Side-chain changes at an antibody interface with a bacterial nucleotidyltransferase domain protein

The target was a bacterial polymerase beta nucleotidyltransferase domain-containing protein, possibly just one domain of it.

Target sequence: MRALKRETILEEVKRIVLSYLQDIDATVYLFGSWARGRERATSDIDVAVAYSVPLPKGTLSRIRMALEESNIPYRVEVVDLTHSDEVFRQKVKQEGIIWKG

Starting antibody Fv, with heavy (H:) and light (L:) chains each numbered sequentially: VH: EVQLQESGPSLVKPSQTLSLTCSVTGDSISNYIWSWIRKFPGNKLEYMGYIAVTGSTFYHPSLKSRISITRDTSKNQYYLQLNSVTTEDTATYYCARLDSGYWGQGTSVTVSS VL: DIVLTQSPATLSVTPGDSVSLSCRASQSVYQYLHWYQQKSHESPRLLIKYASKLASGIPSRFSGSGSGTDFTLSINSVETEDFGMYFCQQNWDELYTFGGGTKLEIK

A model of the two together, with the target as the first chain:
């Protein structure tokens, strides 16, 4: 049986996401069950993006489309952290793994 | 340390296909978005399009019917194909990792009978 | 398309002069405006990114300002190596566009 390592999967998600945010003033987090190492076979991979100045037009949509077109065998949820409620935002900032500062 | 170099013909006849190669060293092309840009006589720069990390492409609307950008990750190369060229396609062509400011040296292409 | 209009088209100066080059966008590009230098027979060289951030290896006599629609590249005390073409470029929109350029030439 060939097992996909979580590290390989997460590196692929990170690679796709960061390619659209190169040299852009934004912070990217992995959060949720995959960040805690408690993912199940049906768990979504949760990624959050925070920014203080607007991202280039359509950036999050392009990231989501690229992840859908990829060979990643999990659903990847890309969350706009800047427009999330404050309680959720603080939880992600405290508990998430920073992929881009 | 990242270097890009364009290669291909310097002269192409009208109605033919222009094919260019960008060879990249110092980083893997799998990790970034890669662009083609051209500079016309008279110093006008035109963004032609890109190939994304997943292999998906974006093309300038005026070129969409004639342009193809592809890659070979095992050779660390990406390519421009421009079909049905005319003298108006005469330009210096650049490959670039544009968001990082890395450009190739440019290759001059003349479309002439 | 987002049109970038540069002025003046040509700027004739003596080495040691300080100059400002203008780029105006047809709509807001926020801070997503970059400046390039291109000398004869060379590829474009990134000078300023995100309106005001000096690119790596670029002399501090270059600076950029502005946001939204109006942007300025300033060169404090022009040196002989600075003569050439200067372009602005926006990446707010996916269809990246360039300005028409300003030629900086010796008086």
């Amino acid at each position: 049986m060939r097992a996909l390592k979580r590290e390989t999967i997460l590196e692929e998600v990170k690679r796709i996401v960061l390619s659209y945010l190169q040299d852009i003033d934004a912070t990217v987090y992995l959060f949720g069950s995959w960040a805690r190492g408690r993912e199940r076979a049906t768990s979504d991979i949760d990624v959050a993006v925070a920014y203080s100045v607007p991202l280039p037009k359509g950036t999050l949509s392009r990231i989501r489309m690229a992840l859908e077109e990829s060979n990643i065998p999990y659903r990847v949820e890309v969350v706009d952290l800047t427009h999330s409620d404050e309680v959720f935002r603080q939880k992600v900032k405290q508990e998430g793994i920073i992929w881009k500062g | 340390e990242v270097q890009l170099q364009e290669s291909g013909p310097s002269l192409v006849k009208p109605s033919q296909t222009l094919s260019l190669t960008c060879s990249v060293t110092g980083d893997s092309i799998s990790n970034y978005i890669w662009s083609w840009i051209r500079k016309f006589p008279g110093n006008k720069l035109e963004y032609m399009g890109y190939i994304a990390v997943t292999g998906s492409t974006f093309y300038h609307p005026s070129l969409k019917s004639r342009i193809s950008i592809t890659r070979d990750t095992s050779k660390n190369q990406y390519y421009l194909q421009l079909n049905s060229v005319t003298t108006e396609d005469t330009a210096t062509y650049y490959c670039a990792r544009l968001d990082s400011g890395y450009w190739g040296q440019g290759t001059s292409v003349t479309v002439s009978s | 398309d987002i049109v970038l209009t540069q002025s003046p088209a040509t700027l004739s100066v003596t080495p040691g002069d300080s100059v400002s080059l203008s780029c105006r966008a047809s709509q807001s590009v926020y801070q997503y405006l970059h400046w390039y230098q291109q000398k004869s027979h060379e590829s474009p060289r990134l000078l300023i990114k995100y309106a005001s951030k000096l690119a790596s290896g670029i002399p501090s006599r270059f600076s950029g300002s502005g946001s939204g629609t109006d942007f300025t590249l300033s060169i404090n005390s022009v040196e002989t190596e600075d003569f050439g073409m200067y372009f602005c470029q926006q990446n707010w929109d996916e269809l990246y566009t360039f300005g028409g350029g300003t030629k900086l030439e010796i008086k």

All structures were predicted, and every effect came from comparing modelled interfaces rather than from measurement.

In round 1, with H:Tyr32Phe present, the binder's hold on the target was predicted to stay about the same. In CDR-H1, either ring rested against Gln22 in a target loop, so the hydroxyl appeared dispensable. The starting design remained the parent sequence.

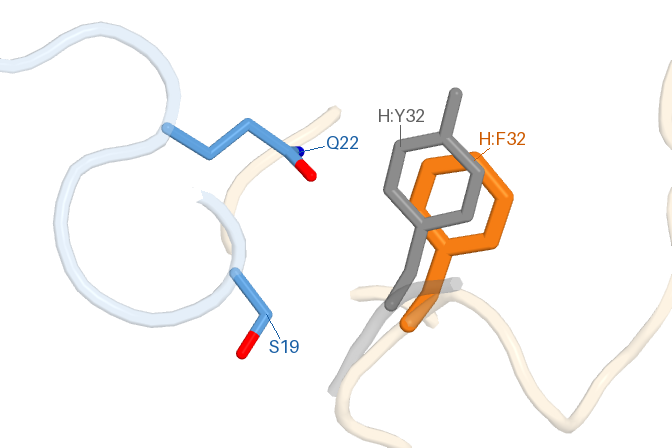
H:Tyr32Phe near target Ser19 and Gln22, with the old side chain gray, the new one orange and the target blue. The close-ups each come from a single predicted structure, whose polar contacts are dashed; the text goes by what most predictions agree on, which may be fewer bonds.

Were H:Ser56Met, L:Gln31Tyr, L:Tyr32Phe and L:Tyr50Phe adopted in round 2, the target was expected to be held far more weakly. H:Met56 traded a hydrogen bond to target Glu69 for packing on Met65 and Ala66, while L:Tyr31 still met Val53. Without their hydroxyls, L:Phe32 and L:Phe50 lost hydrogen bonds to the target backbone at Pro54 and Asp23, respectively. Shedding these polar anchors probably outweighed the new packing, and the set was dropped.

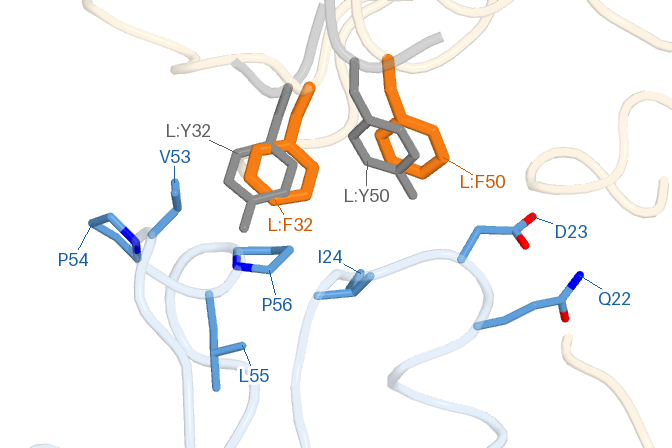
L:Tyr32Phe and L:Tyr50Phe near target Asp23, Ile24 and Pro54 to Pro56.

The round 3 variant, H:Tyr32Asp with H:Ile33Asn, was a worse predicted binder than the parent sequence. H:Asp32 hydrogen-bonded to target Gln22 in place of ring packing, but H:Asn33 only grazed Tyr20, against which isoleucine had packed. The salt bridge from L:Lys49 to target Asp23 also disappeared. Small polar groups seemed poor substitutes for this nonpolar surface, and neither was kept.

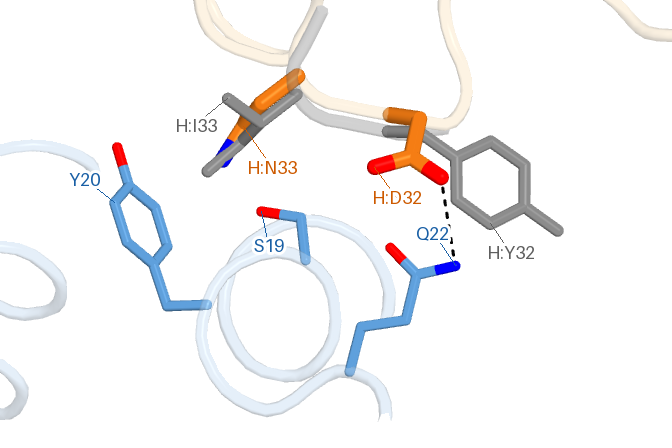
H:Tyr32Asp and H:Ile33Asn beside target Ser19, Tyr20 and Gln22.

For round 4's H:Ser56Asp, H:Ser100Arg, L:Lys49Arg and L:Glu94Asp, the model indicated severely impaired binding. The original residues had made hydrogen bonds or salt bridges to target Glu69, Gln22, Asp23 and Arg62, respectively. The variant could not be placed reliably, so its contacts were unknown. Repulsion from Glu69 or a shorter reach toward Arg62 were only possibilities, and the parent sequence stood.

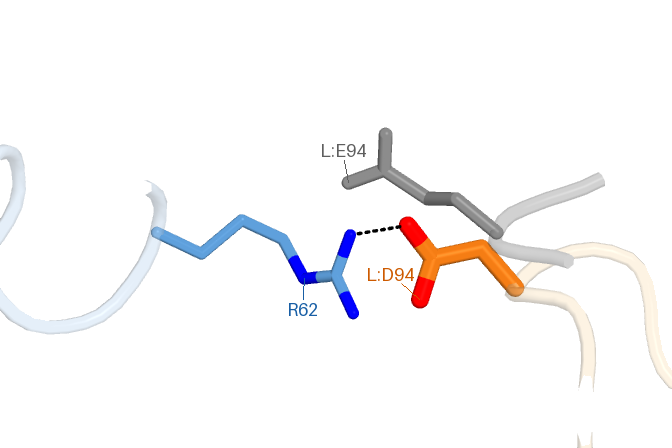
L:Glu94Asp beside target Arg62.

Given H:Tyr32Phe, H:Thr54Leu, H:Ser56Gly and H:Asp99Tyr in round 5, the model expected diminished binding. H:Phe32 still met target Gln22, and H:Tyr99 hardly reached the target. In CDR-H2, H:Leu54 kept Ile16 but shifted from Ala66 to Ser70, while H:Gly56 gave up the bond to Glu69. Since H:Phe32 alone had been neutral, the cost probably lay among the other changes. All were discarded.

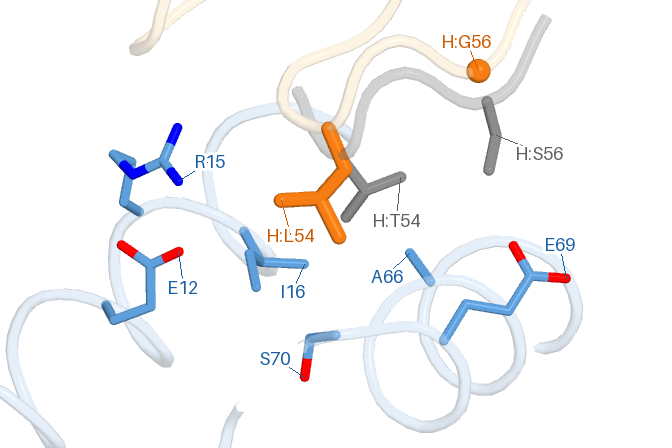
H:Thr54Leu and H:Ser56Gly near target Ile16, Ala66, Glu69 and Ser70.

With H:Ile33Leu and H:Arg97Val in place in round 6, the binder's grip was predicted to loosen greatly. H:Ile33 had packed on target Tyr20, whereas H:Arg97 had only brushed Gln22. No dependable binding arrangement emerged, so contacts could not explain the loss, although the arginine may have supported the shape of CDR-H3. The pair was rejected.

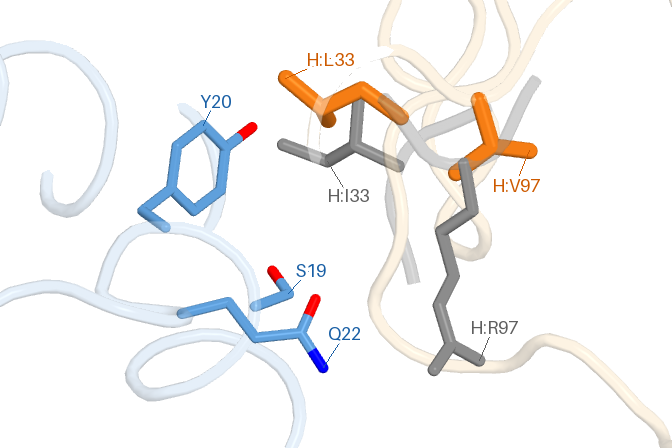
H:Ile33Leu and H:Arg97Val near target Ser19, Tyr20 and Gln22.

Were round 7's H:Val53Pro adopted, the target would be held more weakly, according to the model. Valine had lain against Ile16 and Ser19 on a target helix. Proline reached only Ser19, and L:Lys49 lost its salt bridge to Asp23. The branched side chain apparently covered Ile16 better than a ring tied to the backbone, so valine stayed.

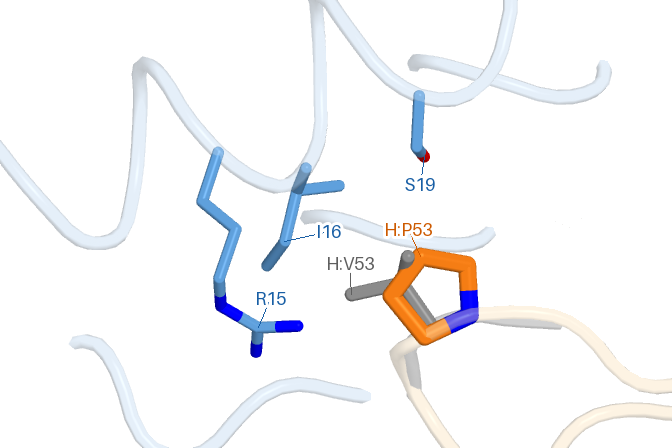
H:Val53Pro against target Arg15, Ile16 and Ser19.

Round 8 combined H:Tyr32Ile, H:Ser100Ala, L:Tyr32Phe and L:Asn91Met, giving a far worse predicted binder than the parent sequence. H:Ile32 still packed on target Gln22, and L:Met91 remained marginal to Pro56. H:Ala100 lost the hydrogen bond to Gln22, and L:Phe32 lost the one to the Pro54 backbone despite retaining its packing. The missing hydroxyls were plausible causes, though neither was isolated, and nothing was retained.

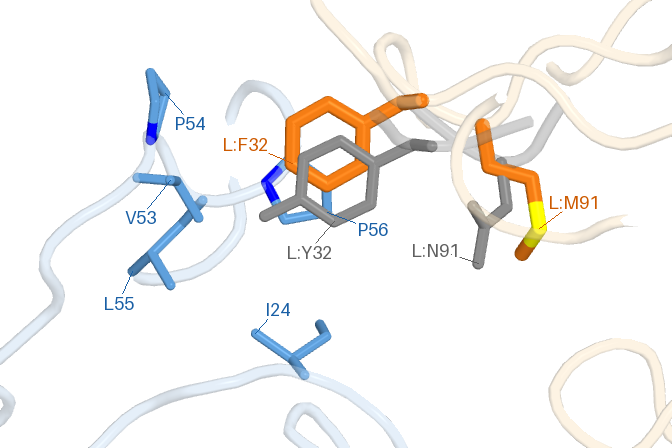
L:Tyr32Phe and L:Asn91Met near target Pro54, Leu55 and Pro56.

For H:Ile33Val, H:Arg97Lys, H:Asp99Trp and L:Tyr32Leu in round 9, the model reported greatly impaired binding. H:Val33 exchanged packing on target Tyr20 for a backbone hydrogen bond to Gln22, H:Trp99 gained packing on both, and H:Lys97 stayed peripheral. L:Leu32 lost the Pro54 hydrogen bond and touched only Pro56. Other light-chain contacts with Asp23 and Pro54 vanished, although L:Tyr50 gained a bond to the Asp25 backbone. The light chain seemed to have been unseated, and the set was abandoned.

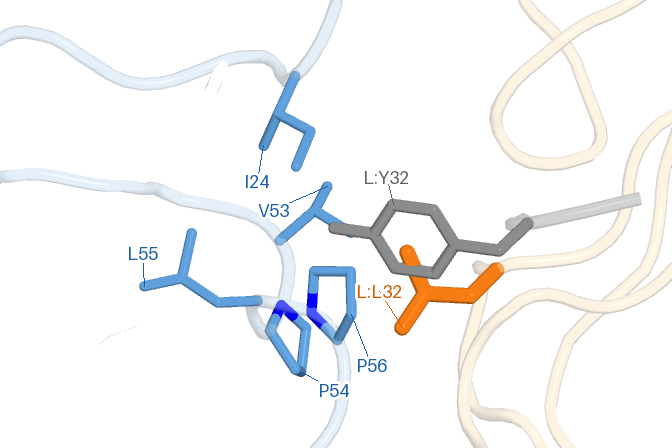
L:Tyr32Leu near target Pro54, Leu55 and Pro56.

Given L:Tyr50His in round 10, the model expected improved binding. In CDR-L2, histidine both packed on target Asp23 and hydrogen-bonded to its backbone, just as tyrosine had. The contacts therefore did not explain the gain, though a smaller polar ring might suit an acidic neighbour. This variant became the parent sequence.

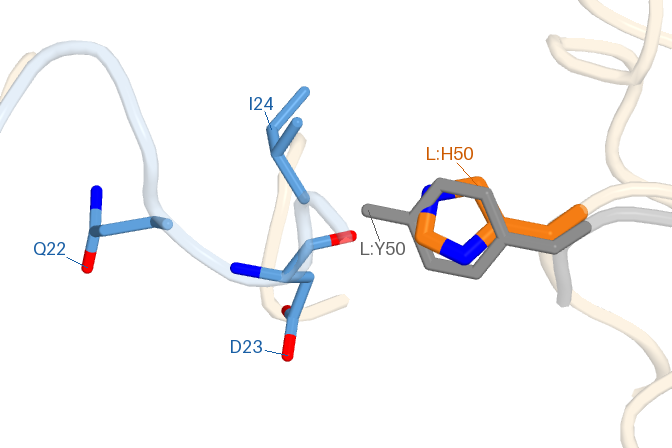
L:Tyr50His beside target Gln22, Asp23 and Ile24.

With H:Tyr32Phe and L:Asn91Gln present in round 11, the binder's hold was predicted to tighten. H:Phe32 kept the packing on target Gln22, and L:Gln91, like asparagine, scarcely reached Pro56. H:Asp99, however, now packed on Gln22. Because H:Phe32 had been neutral in the starting design, the benefit may have needed L:Gln91 or the altered background. Both changes were carried forward.

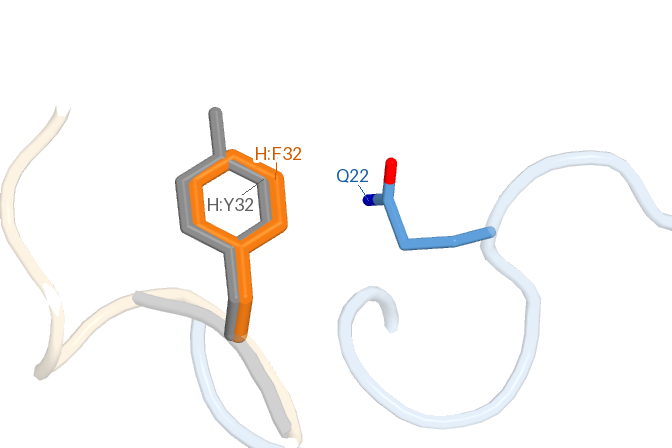
H:Tyr32Phe beside target Gln22.

Were H:Ala52Glu adopted in round 12, the target was expected to be held more weakly. Alanine in CDR-H2 had hardly touched target Tyr20, whereas glutamate packed against it and formed a hydrogen bond. Meanwhile, neighbouring H:Val53 lost Ile16. That loss, together with a carboxylate lacking a salt bridge, may have outweighed the new contacts. The parent sequence was unchanged.

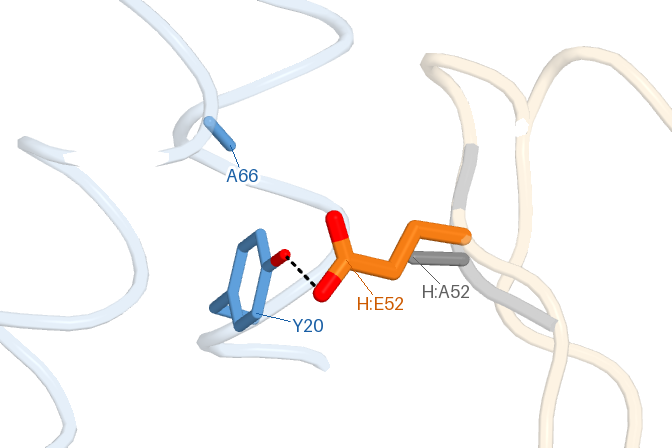
H:Ala52Glu near target Tyr20 and Ala66.

In round 13, the H:Thr54Tyr variant was a worse predicted binder than the parent sequence. Threonine had fitted against target Ile16 and Ala66. Tyrosine kept Ile16 and reached Glu12 with a hydrogen bond, but left Ala66, while H:Val53 again lost Ile16. The ring was probably too bulky for this site and was not kept.

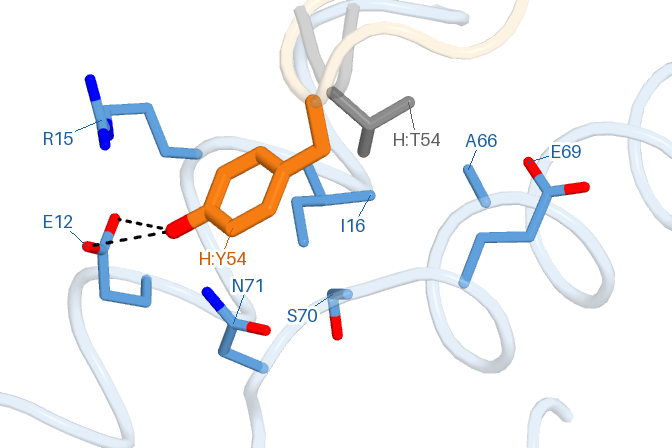
H:Thr54Tyr among target Glu12, Ile16, Ala66 and Ser70.

For round 14's H:Asp99Leu and L:Asp93Ser, the model indicated impaired binding. H:Leu99 only skimmed target Gln22, where aspartate had packed, and L:Ser93 in CDR-L3 gave up the salt bridge to Lys57. H:Ser100 regained a hydrogen bond to Gln22, apparently without making up the difference. Either lost acid could have mattered, and both aspartates stayed.

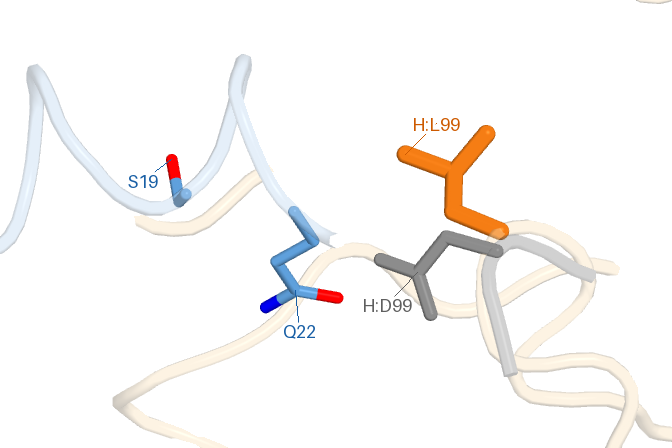
H:Asp99Leu near target Ser19 and Gln22.

Given H:Tyr50His, H:Ala52Glu, H:Thr54Val and L:Asp93Glu in round 15, the model expected improved binding. H:Glu52 again engaged target Tyr20, but now also formed a salt bridge with Arg62. H:His50, like tyrosine, only grazed that arginine, though its smaller ring may have made room. H:Val54 preserved packing on Ile16 and Ala66 with a nonpolar group of threonine's shape, and the longer L:Glu93 added packing to the Lys57 salt bridge. H:Ser56 lost its bond to Glu69.

Finding a charged partner could explain why H:Glu52 fared differently than in round 12, but no single change could be credited. All four entered the parent sequence.

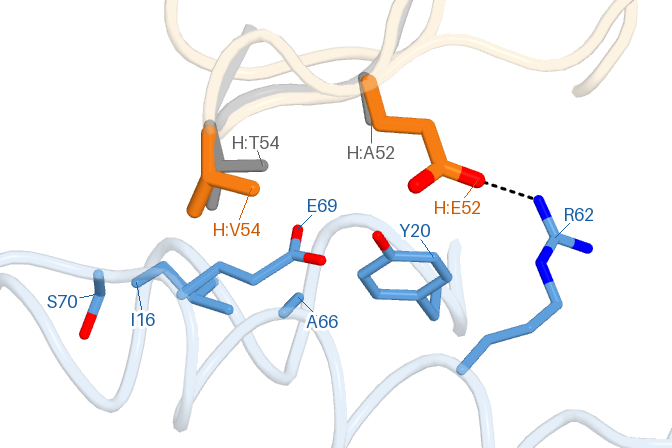
H:Thr54Val and H:Ala52Glu near target Ile16, Tyr20, Arg62 and Ala66.

With H:Ser30Gln and H:Asp99Gln in place in round 16, the binder's hold was predicted to remain much the same. H:Gln30 kept the hydrogen bond to target Arg15, which used the binder's backbone and so needed no particular side chain. H:Gln99 retained packing on Gln22 and added a bond to the Ser19 backbone, without evident benefit. Neither was carried forward.

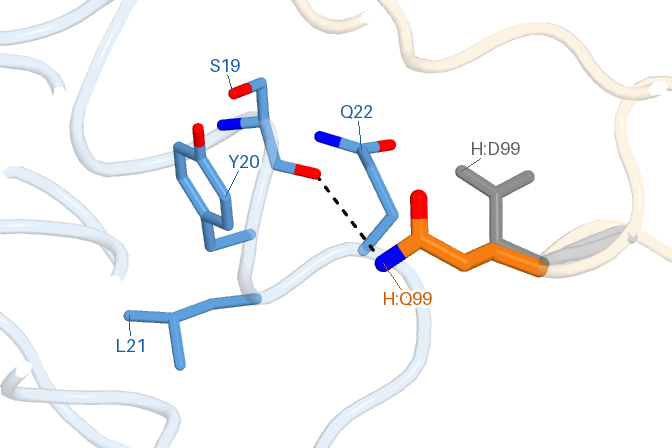
H:Asp99Gln beside target Ser19 to Gln22.

Were L:Tyr30Phe adopted in round 17, the target was expected to be held about as tightly. Both rings packed on target Pro54 from CDR-L1. Unlike that of L:Tyr32, this hydroxyl had made no bond to the target, which probably explained the tolerance. Tyrosine remained.

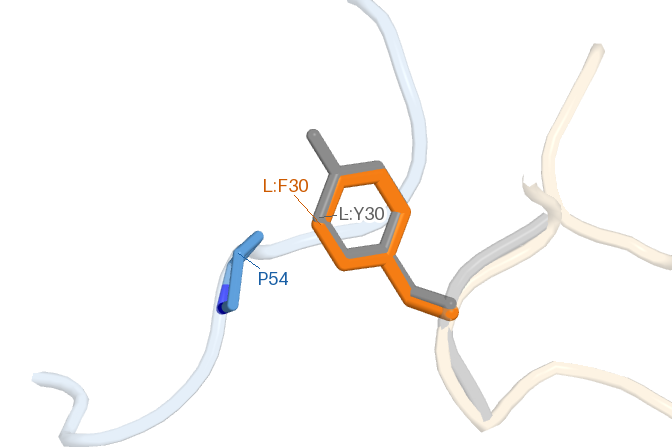
L:Tyr30Phe against target Pro54.

Round 18's variant, L:Trp92Met with L:Glu94Tyr, was a worse predicted binder than the parent sequence. L:Met92 kept the backbone hydrogen bond to target Lys57, but packed only on Pro56, whereas tryptophan had also covered Pro54 and Lys57. L:Tyr94 touched Arg62 without the salt bridge, and H:Glu52 lost its bridge there too. Reduced coverage and lost charge pairing probably both contributed, and the pair was dropped.

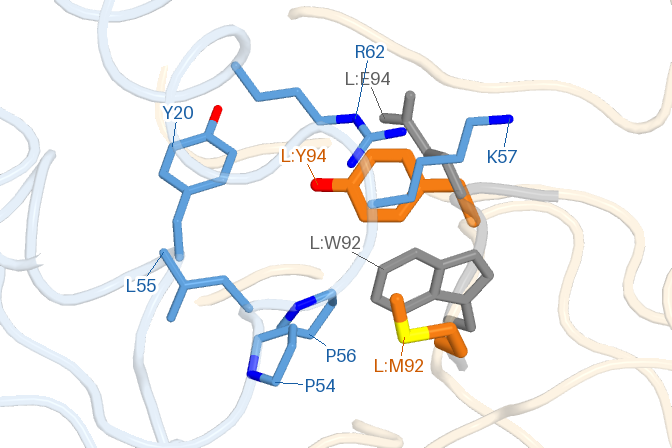
L:Trp92Met and L:Glu94Tyr near target Pro54 to Lys57 and Arg62.

The best design overall came from round 15, with a confidently modelled interface and far better predicted binding than the start. It carried H:Tyr32Phe, H:Tyr50His, H:Ala52Glu, H:Thr54Val, L:Tyr50His, L:Asn91Gln and L:Asp93Glu.

Final sequence: VH: EVQLQESGPSLVKPSQTLSLTCSVTGDSISNFIWSWIRKFPGNKLEYMGHIEVVGSTFYHPSLKSRISITRDTSKNQYYLQLNSVTTEDTATYYCARLDSGYWGQGTSVTVSS VL: DIVLTQSPATLSVTPGDSVSLSCRASQSVYQYLHWYQQKSHESPRLLIKHASKLASGIPSRFSGSGSGTDFTLSINSVETEDFGMYFCQQQWEELYTFGGGTKLEIK

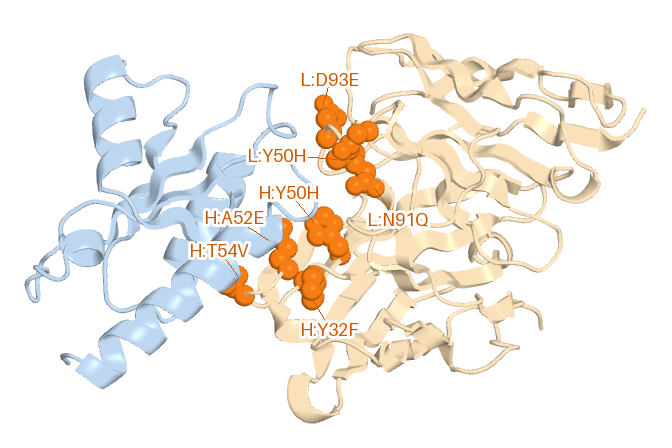
The final complex, with the target pale blue, the binder pale orange and side chains differing from the start as orange spheres.

On the target's helices, the predictions favored compact, branched nonpolar residues: H:Val53 and H:Val54 against Ile16, Ser19 and Ala66, and H:Ile33 against Tyr20. Along the loop from Pro54 to Lys57, they favored broad aromatic surfaces at L:Tyr30, L:Tyr32 and L:Trp92, with the L:Tyr32 hydroxyl bonded to the backbone. Target Gln22 suited a ring at H:32, and Asp23 suited L:His50 alongside the framework's L:Lys49. The basic target residues were best met by acids, with L:Glu93 at Lys57 and both L:Glu94 and H:Glu52 at Arg62, although several of these preferences rested on combined changes.

The predictions disfavored proline at H:53, a bulky ring at H:54, glutamate at H:52 without a charged partner, and sets of changes that removed the light chain's backbone-binding groups or salt bridges. Above all, they favored keeping existing packing intact, since new hydrogen bonds did not make up for its loss.